# Nanobody mutations against a clostridial ubiquitin-like domain

The target is a ubiquitin-like domain-containing protein from Clostridia.

Target sequence: MDQDKVIITVNFIKRNISHDLEVPLDISANELCFALFELYLPSTEESFEHYYLRTERPIALLKGDSTLREFGIRNGSIINITR

Starting nanobody, numbered sequentially: QVQLQESGGGLVQAGGSLRLSCAASGRSLSDIAMGWYRQAPGKEREFVATILSVGVANYADSVKGRFTISRDNAKNTVYLQMNSLKPEDTAVYYCAATRGRYTIYPPVSPEAYAYWGQGTQVTVSS

The predicted pose of the binder on its target:
């Protein structure tokens, strides 16, 4: 079930840091946001509500129960995080 | 209390493959992060890979494309598939787990991990 994984680039805009991550396409946007919280901001739940994930082409907010596949995320997708 | 036991290390020629396993006991892995670190003689412990419960994984640049971390929550086990091995991959490989959902450190940092295995030696000869 993990054959549909892709490599994305995640940019932490305020920290000027980029990471490449391997993500399953069949998780939701909310699950990705929570996973990024676990990886990088594990000390606060309040950051989840201020955590915006935006794709670059087109600019879109990644939020909700739709899967990354449904959002059109693919290898080389860039996701920007404002925190 | 989590106990971690690595296995699968050994001697392999450059270009070869090994699969490391890390079996956990004492707690389900289903909601915590797991990672692999390695330490070569005379060097500091180095991040290799981490994987979250939902399958999101992060890799050190030195292993991207060659190593794959995976987890099998039913077996309470995490794996590291190592392909295209190089002599510089020679090290003791350690499995690690976070204490729980909360930590003051990100899971890519060794300080995030409360539980560590004993290590398994991987030796890659030319």
């Amino acid at each position: 079930m993990d054959q549909d994984k892709v490599i994305i680039t995640v940019n932490f805009i305020k920290r000027n840091i980029s990471h490449d991550l391997e993500v399953p396409l069949d998780i939701s946007a909310n699950e990705l946001c929570f996973a990024l919280f676990e990886l990088y901001l594990p000390s606060t739940e309040e950051s989840f509500e201020h955590y915006y994930l935006r794709t670059e082409r087109p600019i879109a907010l990644l939020k909700g129960d739709s899967t990354l596949r449904e959002f059109g995320i693919r290898n080389g997708s860039i996701i920007n995080i404002t925190r | 209390q989590v106990q971690l036991q690595e296995s699968g290390g050994g001697l392999v020629q450059a270009g070869g493959s090994l699969r490391l396993s890390c079996a956990a006991s004492g707690r389900s892995l289903s909601d915590i992060a797991m990672g692999w670190y390695r330490q070569a003689p005379g060097k500091e412990r180095e991040f290799v890979a981490t994987i979250l419960s939902v399958g999101v994984a992060n890799y050190a640049d030195s292993v991207k494309g060659r190593f794959t971390i995976s987890r099998d929550n039913a077996k309470n086990t995490v794996y590291l598939q190592m392909n295209s091995l190089k002599p510089e991959d020679t090290a003791v490989y350690y499995c690690a787990a976070t204490r729980g959902r909360y930590t003051i450190y990100p899971p890519v940092s060794p300080e995030a991990y409360a539980y560590w295995g004993q290590g398994t030696q991987v030796t890659v000869s030319s």

All structures and effects on binding described here come from a structure prediction model, not from laboratory measurements.

## Isoleucine 32 to serine

The binder's Ile32, in CDR1, has no lasting contact with the target. Does a mutation to serine matter?

Result: The candidate is predicted to bind more tightly and becomes the best design so far. Ser32 makes no steady contact either, so contacts do not explain the gain. A small polar residue may simply suit the loop better.

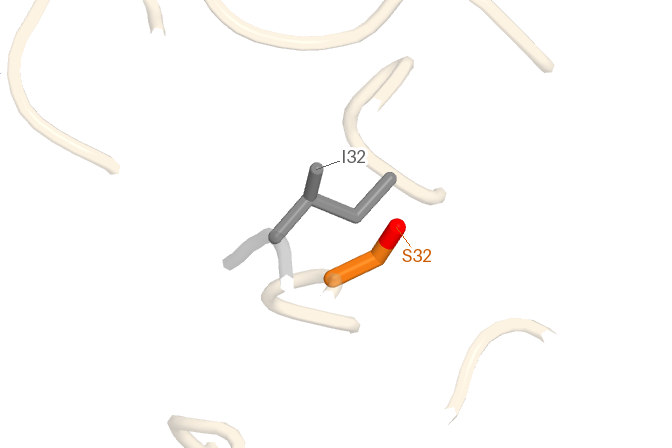
Isoleucine 32 to serine, with the old side chain gray and the new one orange; target residues, blue in close-ups, are too distant to appear here. Each close-up shows one of several predicted models, with close polar atoms joined by dashes; the discussion ignores those that don't recur across predictions.

## Isoleucine 104 to serine

In CDR3, the binder's Ile104 only grazes the target's Pro42. What happens with serine in its place?

Result: The mutation is computed to be favorable and is carried forward with Ser32. The new serine just brushes the target's Ser43. With so little contact, the reason is uncertain, but a hydrophobic side chain with little to bury against may be a liability.

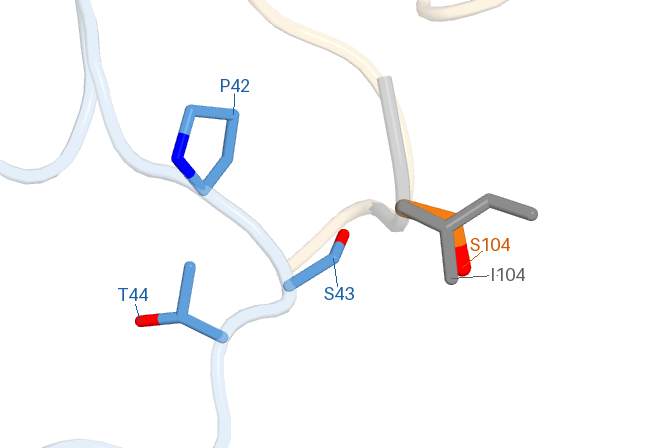
Isoleucine 104 to serine, beside the target's Pro42, Ser43 and Thr44.

## Threonine 103 to serine

The binder's Thr103, also in CDR3, makes glancing contact with the target's Pro42. How does serine, which keeps the hydroxyl but lacks the methyl group, compare?

Result: The two are about level by the score, and Thr103 stays. Ser103 has no persistent target contact, suggesting that the touch on Pro42 contributes little.

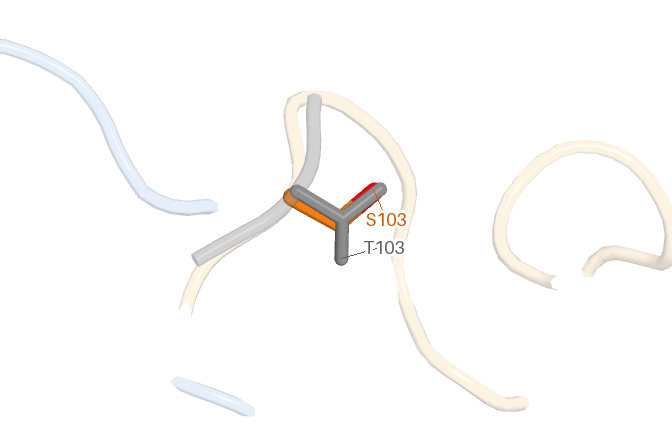
Threonine 103 to serine, with no target residue near enough to show.

## Valine 56 to leucine

The binder's Val56, in CDR2, rests against the target's Val23 in a strand and Ala35 in a helix. What does the longer leucine do here?

Result: This candidate is expected to be a much weaker binder than the best design so far, so valine remains. Leu56 still meets the target's Val23 but trades Ala35 for Leu21. Both side chains are hydrophobic, so shape is the likely issue: compact valine seems to fit between strand and helix in a way that leucine does not.

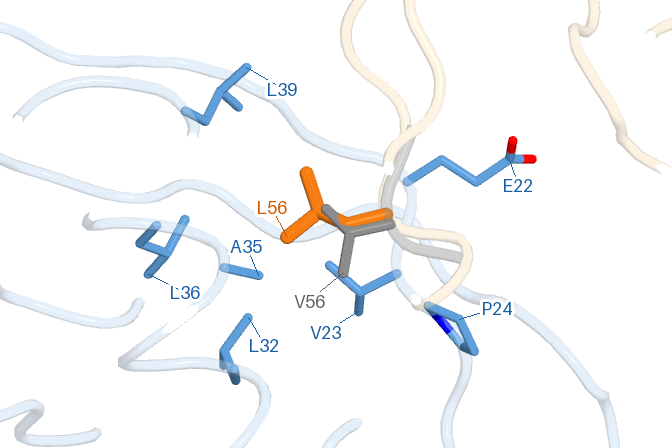
Valine 56 to leucine, among target residues including Val23, Ala35 and Leu39.

## Tyrosine 102 to valine

In CDR3, the binder's Tyr102 lies against Phe34 on the target's helix. What follows from exchanging its aromatic ring for valine?

Result: Predicted binding is about the same, and Tyr102 is retained. Val102 also contacts Phe34, so a smaller nonpolar surface appears to suffice.

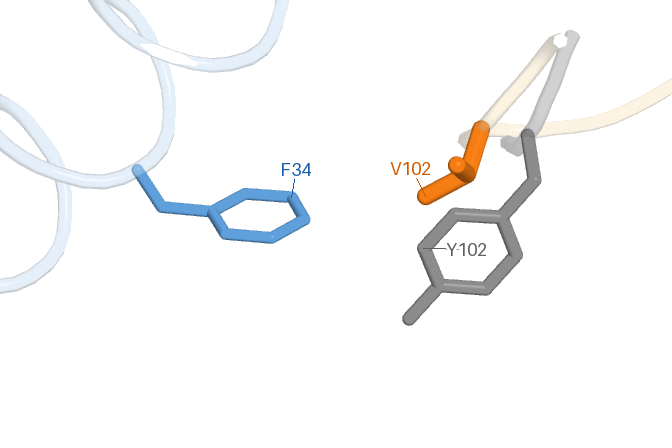
Tyrosine 102 to valine, next to the target's Phe34.

## Tyrosine 105 to phenylalanine

The binder's Tyr105, in CDR3, only skims the target's Pro42. Does removing its hydroxyl to give phenylalanine make a difference?

Result: The mutation is computed to be neutral and is not adopted. Phe105 touches Pro42 just as lightly, and the hydroxyl seems to have no important role.

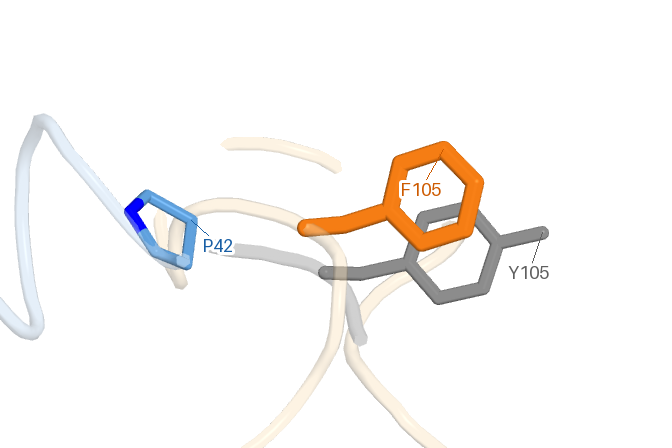
Tyrosine 105 to phenylalanine, near the target's Pro42.

## Alanine 57 to leucine

The backbone of the binder's Ala57, in CDR2, hydrogen bonds to the backbone of Glu22 in the target's strand. How does leucine fare at this position?

Result: It is predicted to weaken binding greatly, and Ala57 stays. The model cannot place this candidate on the target with confidence, so no new contacts can be described. One possibility is that a bulky side chain prevents the close approach that backbone pairing requires.

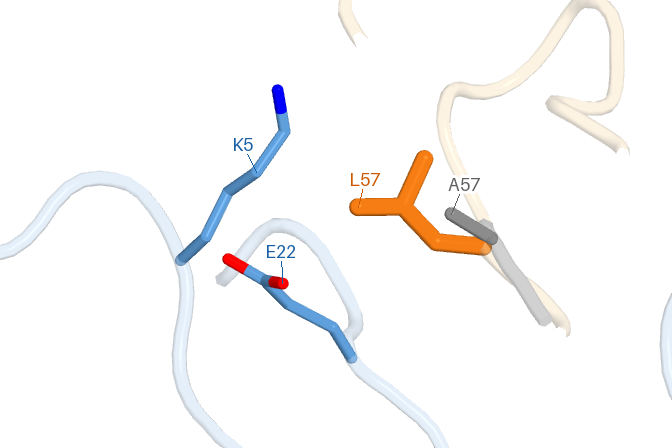
Alanine 57 to leucine, with the target's Lys5 and Glu22.

## Serine 104 to lysine

Ser104 in the binder's CDR3 lightly touches the target's Ser43. What is the effect of a long, positively charged lysine?

Result: The candidate is comparable by the score to the best design so far, which keeps serine. Lys104 makes only marginal contact with the target's Pro42 and Ser43. Since serine outranks isoleucine and lysine matches serine, polarity may matter more than size at this edge of the interface.

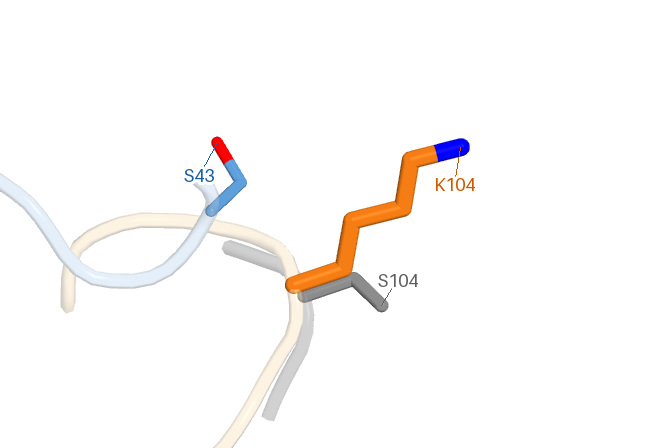
Serine 104 to lysine, beside the target's Ser43.

## Proline 107 to alanine

The binder's Pro107, in CDR3, sits against Glu38 and Leu39 of the target's helix. What happens when alanine replaces it?

Result: The mutation is predicted to strengthen binding and joins Ser32 and Ser104 in the best design so far. Ala107 still rests on Leu39 and forms backbone-to-backbone hydrogen bonds with both Glu38 and Leu39. Elsewhere in the binder, Val108 gains a backbone hydrogen bond with Leu39, Pro106 settles against the target's Tyr40, and Asn58 hydrogen bonds to that same tyrosine.

Proline has no backbone NH to donate, and its ring restricts the chain. Alanine probably helps by supplying that donor and letting the loop fit against the end of the helix.

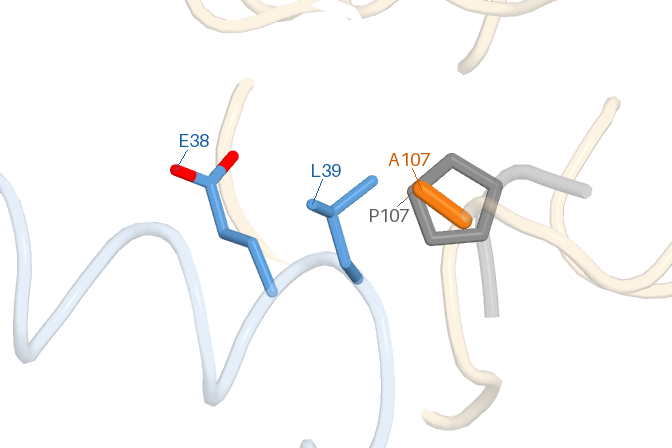
Proline 107 to alanine, with the target's Glu38 and Leu39.

## Arginine 101 to aspartate

In CDR3, the binder's Arg101 leans on the target's Phe34 and forms a salt bridge with its Glu38. What does a short, oppositely charged aspartate do?

Result: Binding is expected to be about as strong as before, and Arg101 remains. Asp101 has no steady target contact, and the binder's Tyr102 also leaves Phe34, while its Ala107 gains packing against Glu38. That gain may offset the losses, or the lost contacts may be worth little, as is common for exposed salt bridges.

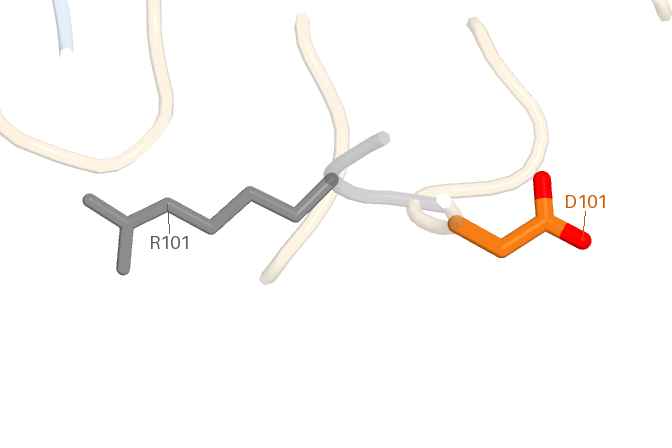
Arginine 101 to aspartate, with the old binder superimposed on the new pose and no target residue close enough to draw.

## Tyrosine 59 to asparagine

The binder's Tyr59, in CDR2, lies against the target's Glu22 and hydrogen bonds to it. How does the smaller asparagine compare?

Result: The score hardly separates them, so tyrosine is kept. Asn59 makes no lasting contact, but the binder's Lys64 now meets the target's Asp20. Either this compensates, or the tyrosine's contacts add little.

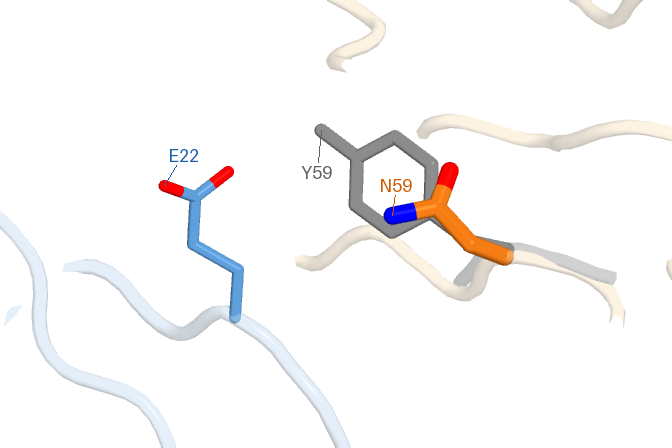
Tyrosine 59 to asparagine, near the target's Glu22.

## Proline 106 to leucine

Pro106 in the binder's CDR3 rests against the target's Tyr40. What comes of replacing this proline with leucine?

Result: The candidate is predicted to bind far more weakly and is set aside. Leu106 contacts the target's Glu38 and Leu39 instead of Tyr40. The binder also loses Ala107's packing on Leu39, Val108's backbone bond with Leu39, and a hydrogen bond from its Gly55 backbone to the target's Lys5. Such scattered losses suggest that proline holds the loop in a shape on which the wider interface depends.

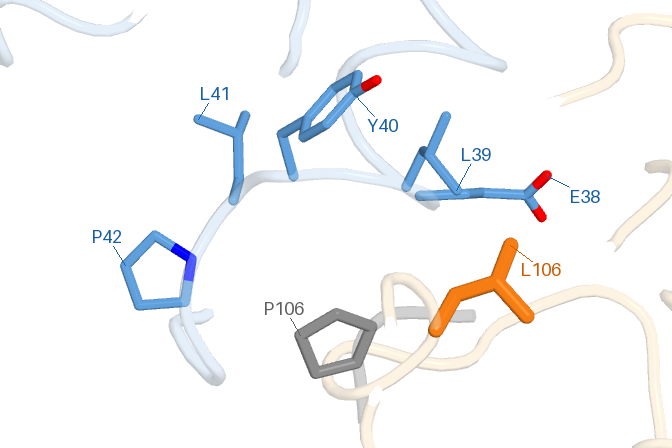
Proline 106 to leucine, alongside the target's Glu38 through Pro42.

## Proline 106 to valine

Valine is shorter than leucine and restricts the backbone more. How does it perform in place of the binder's Pro106, which contacts the target's Tyr40?

Result: It is inferior by the score to the best design so far, and proline stays. Val106 packs against the target's Glu38 and Leu39 and makes a backbone hydrogen bond with Glu38, while the binder's Ser104 settles onto the target's Ser43. However, the backbone bonds from the binder's Ala107 and Val108 to the helix are lost. Both replacements leave Tyr40 and disturb their neighbors, which is consistent with proline's ring setting the loop's position.

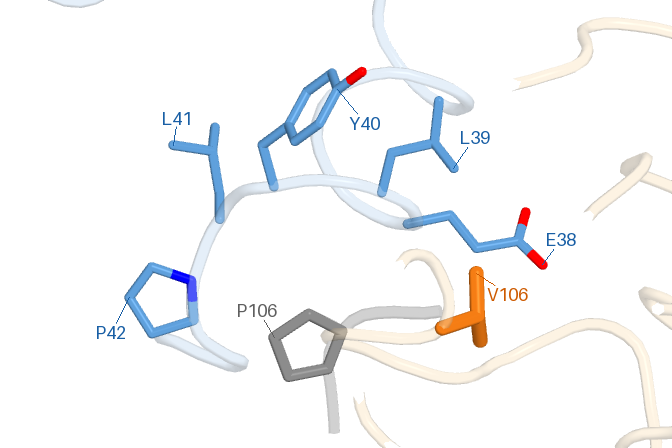
Proline 106 to valine, with target residues including Glu38, Leu39 and Tyr40.

## Valine 108 to isoleucine

The binder's Val108, in CDR3, touches the target's Leu39 and Tyr40 and shares a backbone hydrogen bond with Leu39. Does isoleucine's extra carbon change anything?

Result: The computed effect is neutral, and valine is retained. Ile108 keeps only the packing against Tyr40, so this position's contacts with Leu39 appear dispensable on their own.

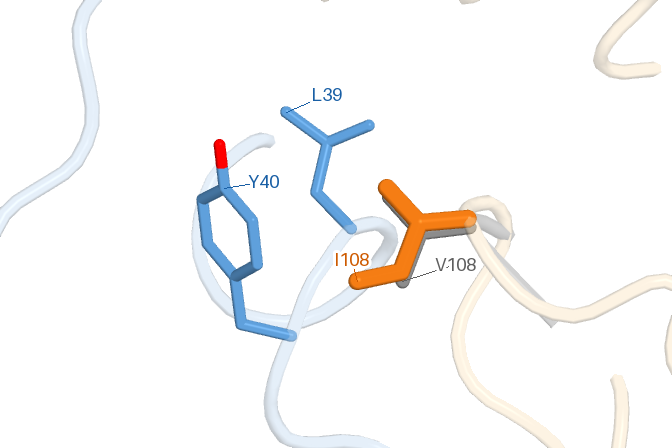
Valine 108 to isoleucine, next to the target's Leu39 and Tyr40.

## Alanine 107 to lysine

Ala107 in the binder's CDR3 bonds through its backbone to the target's Glu38 and Leu39 and rests on Leu39. What does lysine bring to this spot?

Result: Predicted binding is essentially unchanged, so Ala107 stays. Lys107 preserves the backbone bonds, shifts its packing from Leu39 to Glu38, and forms a salt bridge with Glu38. The similar showing of such different side chains suggests that the backbone is what counts here.

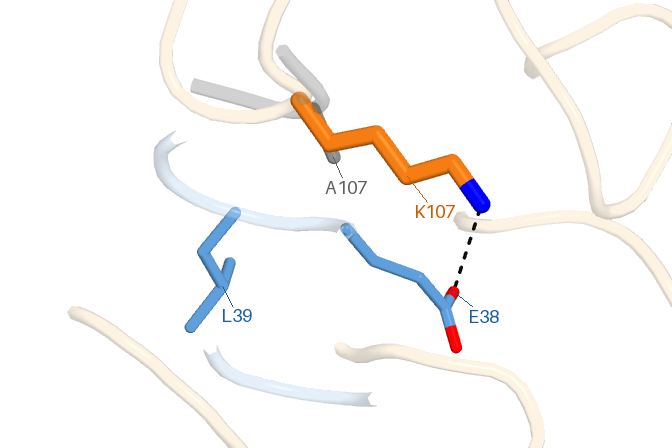
Alanine 107 to lysine, beside the target's Glu38 and Leu39.

## Tyrosine 59 to lysine

In CDR2, the binder's Tyr59 touches and hydrogen bonds to the target's negatively charged Glu22. How does a positively charged lysine fare?

Result: The candidate is expected to bind about as well as the best design so far and does not replace it. Despite its charge, Lys59 forms no steady contact with the target. The binder's Asn58 gains a hydrogen bond to the backbone of the target's Asp20, and its Lys64 packs against Asp20. As with asparagine, nearby contacts may cover for the missing tyrosine.

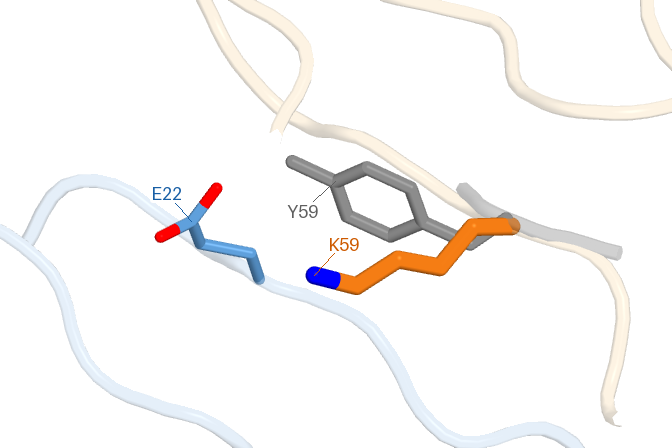
Tyrosine 59 to lysine, with the target's Glu22.

## The resulting design

The best design overall combines isoleucine 32 to serine, isoleucine 104 to serine and proline 107 to alanine. It is far superior to the start by the score, and its interface is predicted with confidence.

Final sequence: QVQLQESGGGLVQAGGSLRLSCAASGRSLSDSAMGWYRQAPGKEREFVATILSVGVANYADSVKGRFTISRDNAKNTVYLQMNSLKPEDTAVYYCAATRGRYTSYPAVSPEAYAYWGQGTQVTVSS

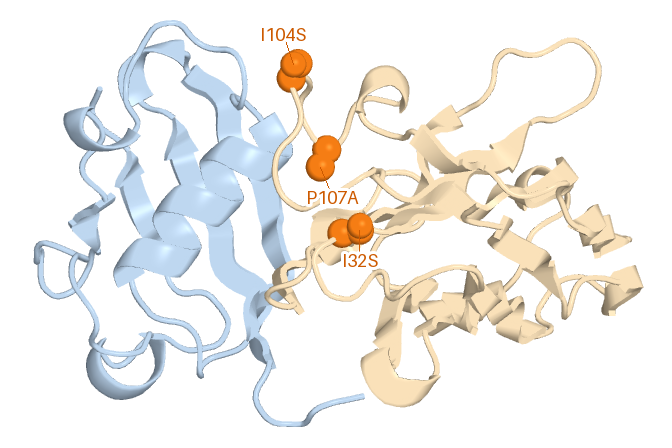
The whole final complex, with the target pale blue, the binder pale orange and the side chains that differ from the start as orange spheres.

## What this target wants from a binder

The predictions favor a CDR2 that fits closely against the target's strand and helix. The binder's compact Val56 spans the target's Val23 and Ala35, and its small Ala57 pairs with the backbone of the target's Glu22. The binder's Leu52 and Asn58 add nonpolar packing on the helix and a hydrogen bond to the target's Tyr40, respectively, though no candidate tests them.

In CDR3, they favor proline at 106 against the target's Tyr40, a residue with a backbone NH at 107 for bonding to the target's Glu38 and Leu39, and a branched hydrophobic residue at 108. Away from this core, serine is preferred to isoleucine at binder positions 32 and 104, with lysine also acceptable at 104. Binder positions 59, 101, 102, 103 and 105 tolerate the replacements tried, and a salt bridge to the target's Glu38 brings no clear predicted benefit.

The choices computed to be unfavorable, and so the ones to avoid, are leucine at 56 or 57, leucine or valine at 106, proline at 107, and isoleucine at 32 or 104.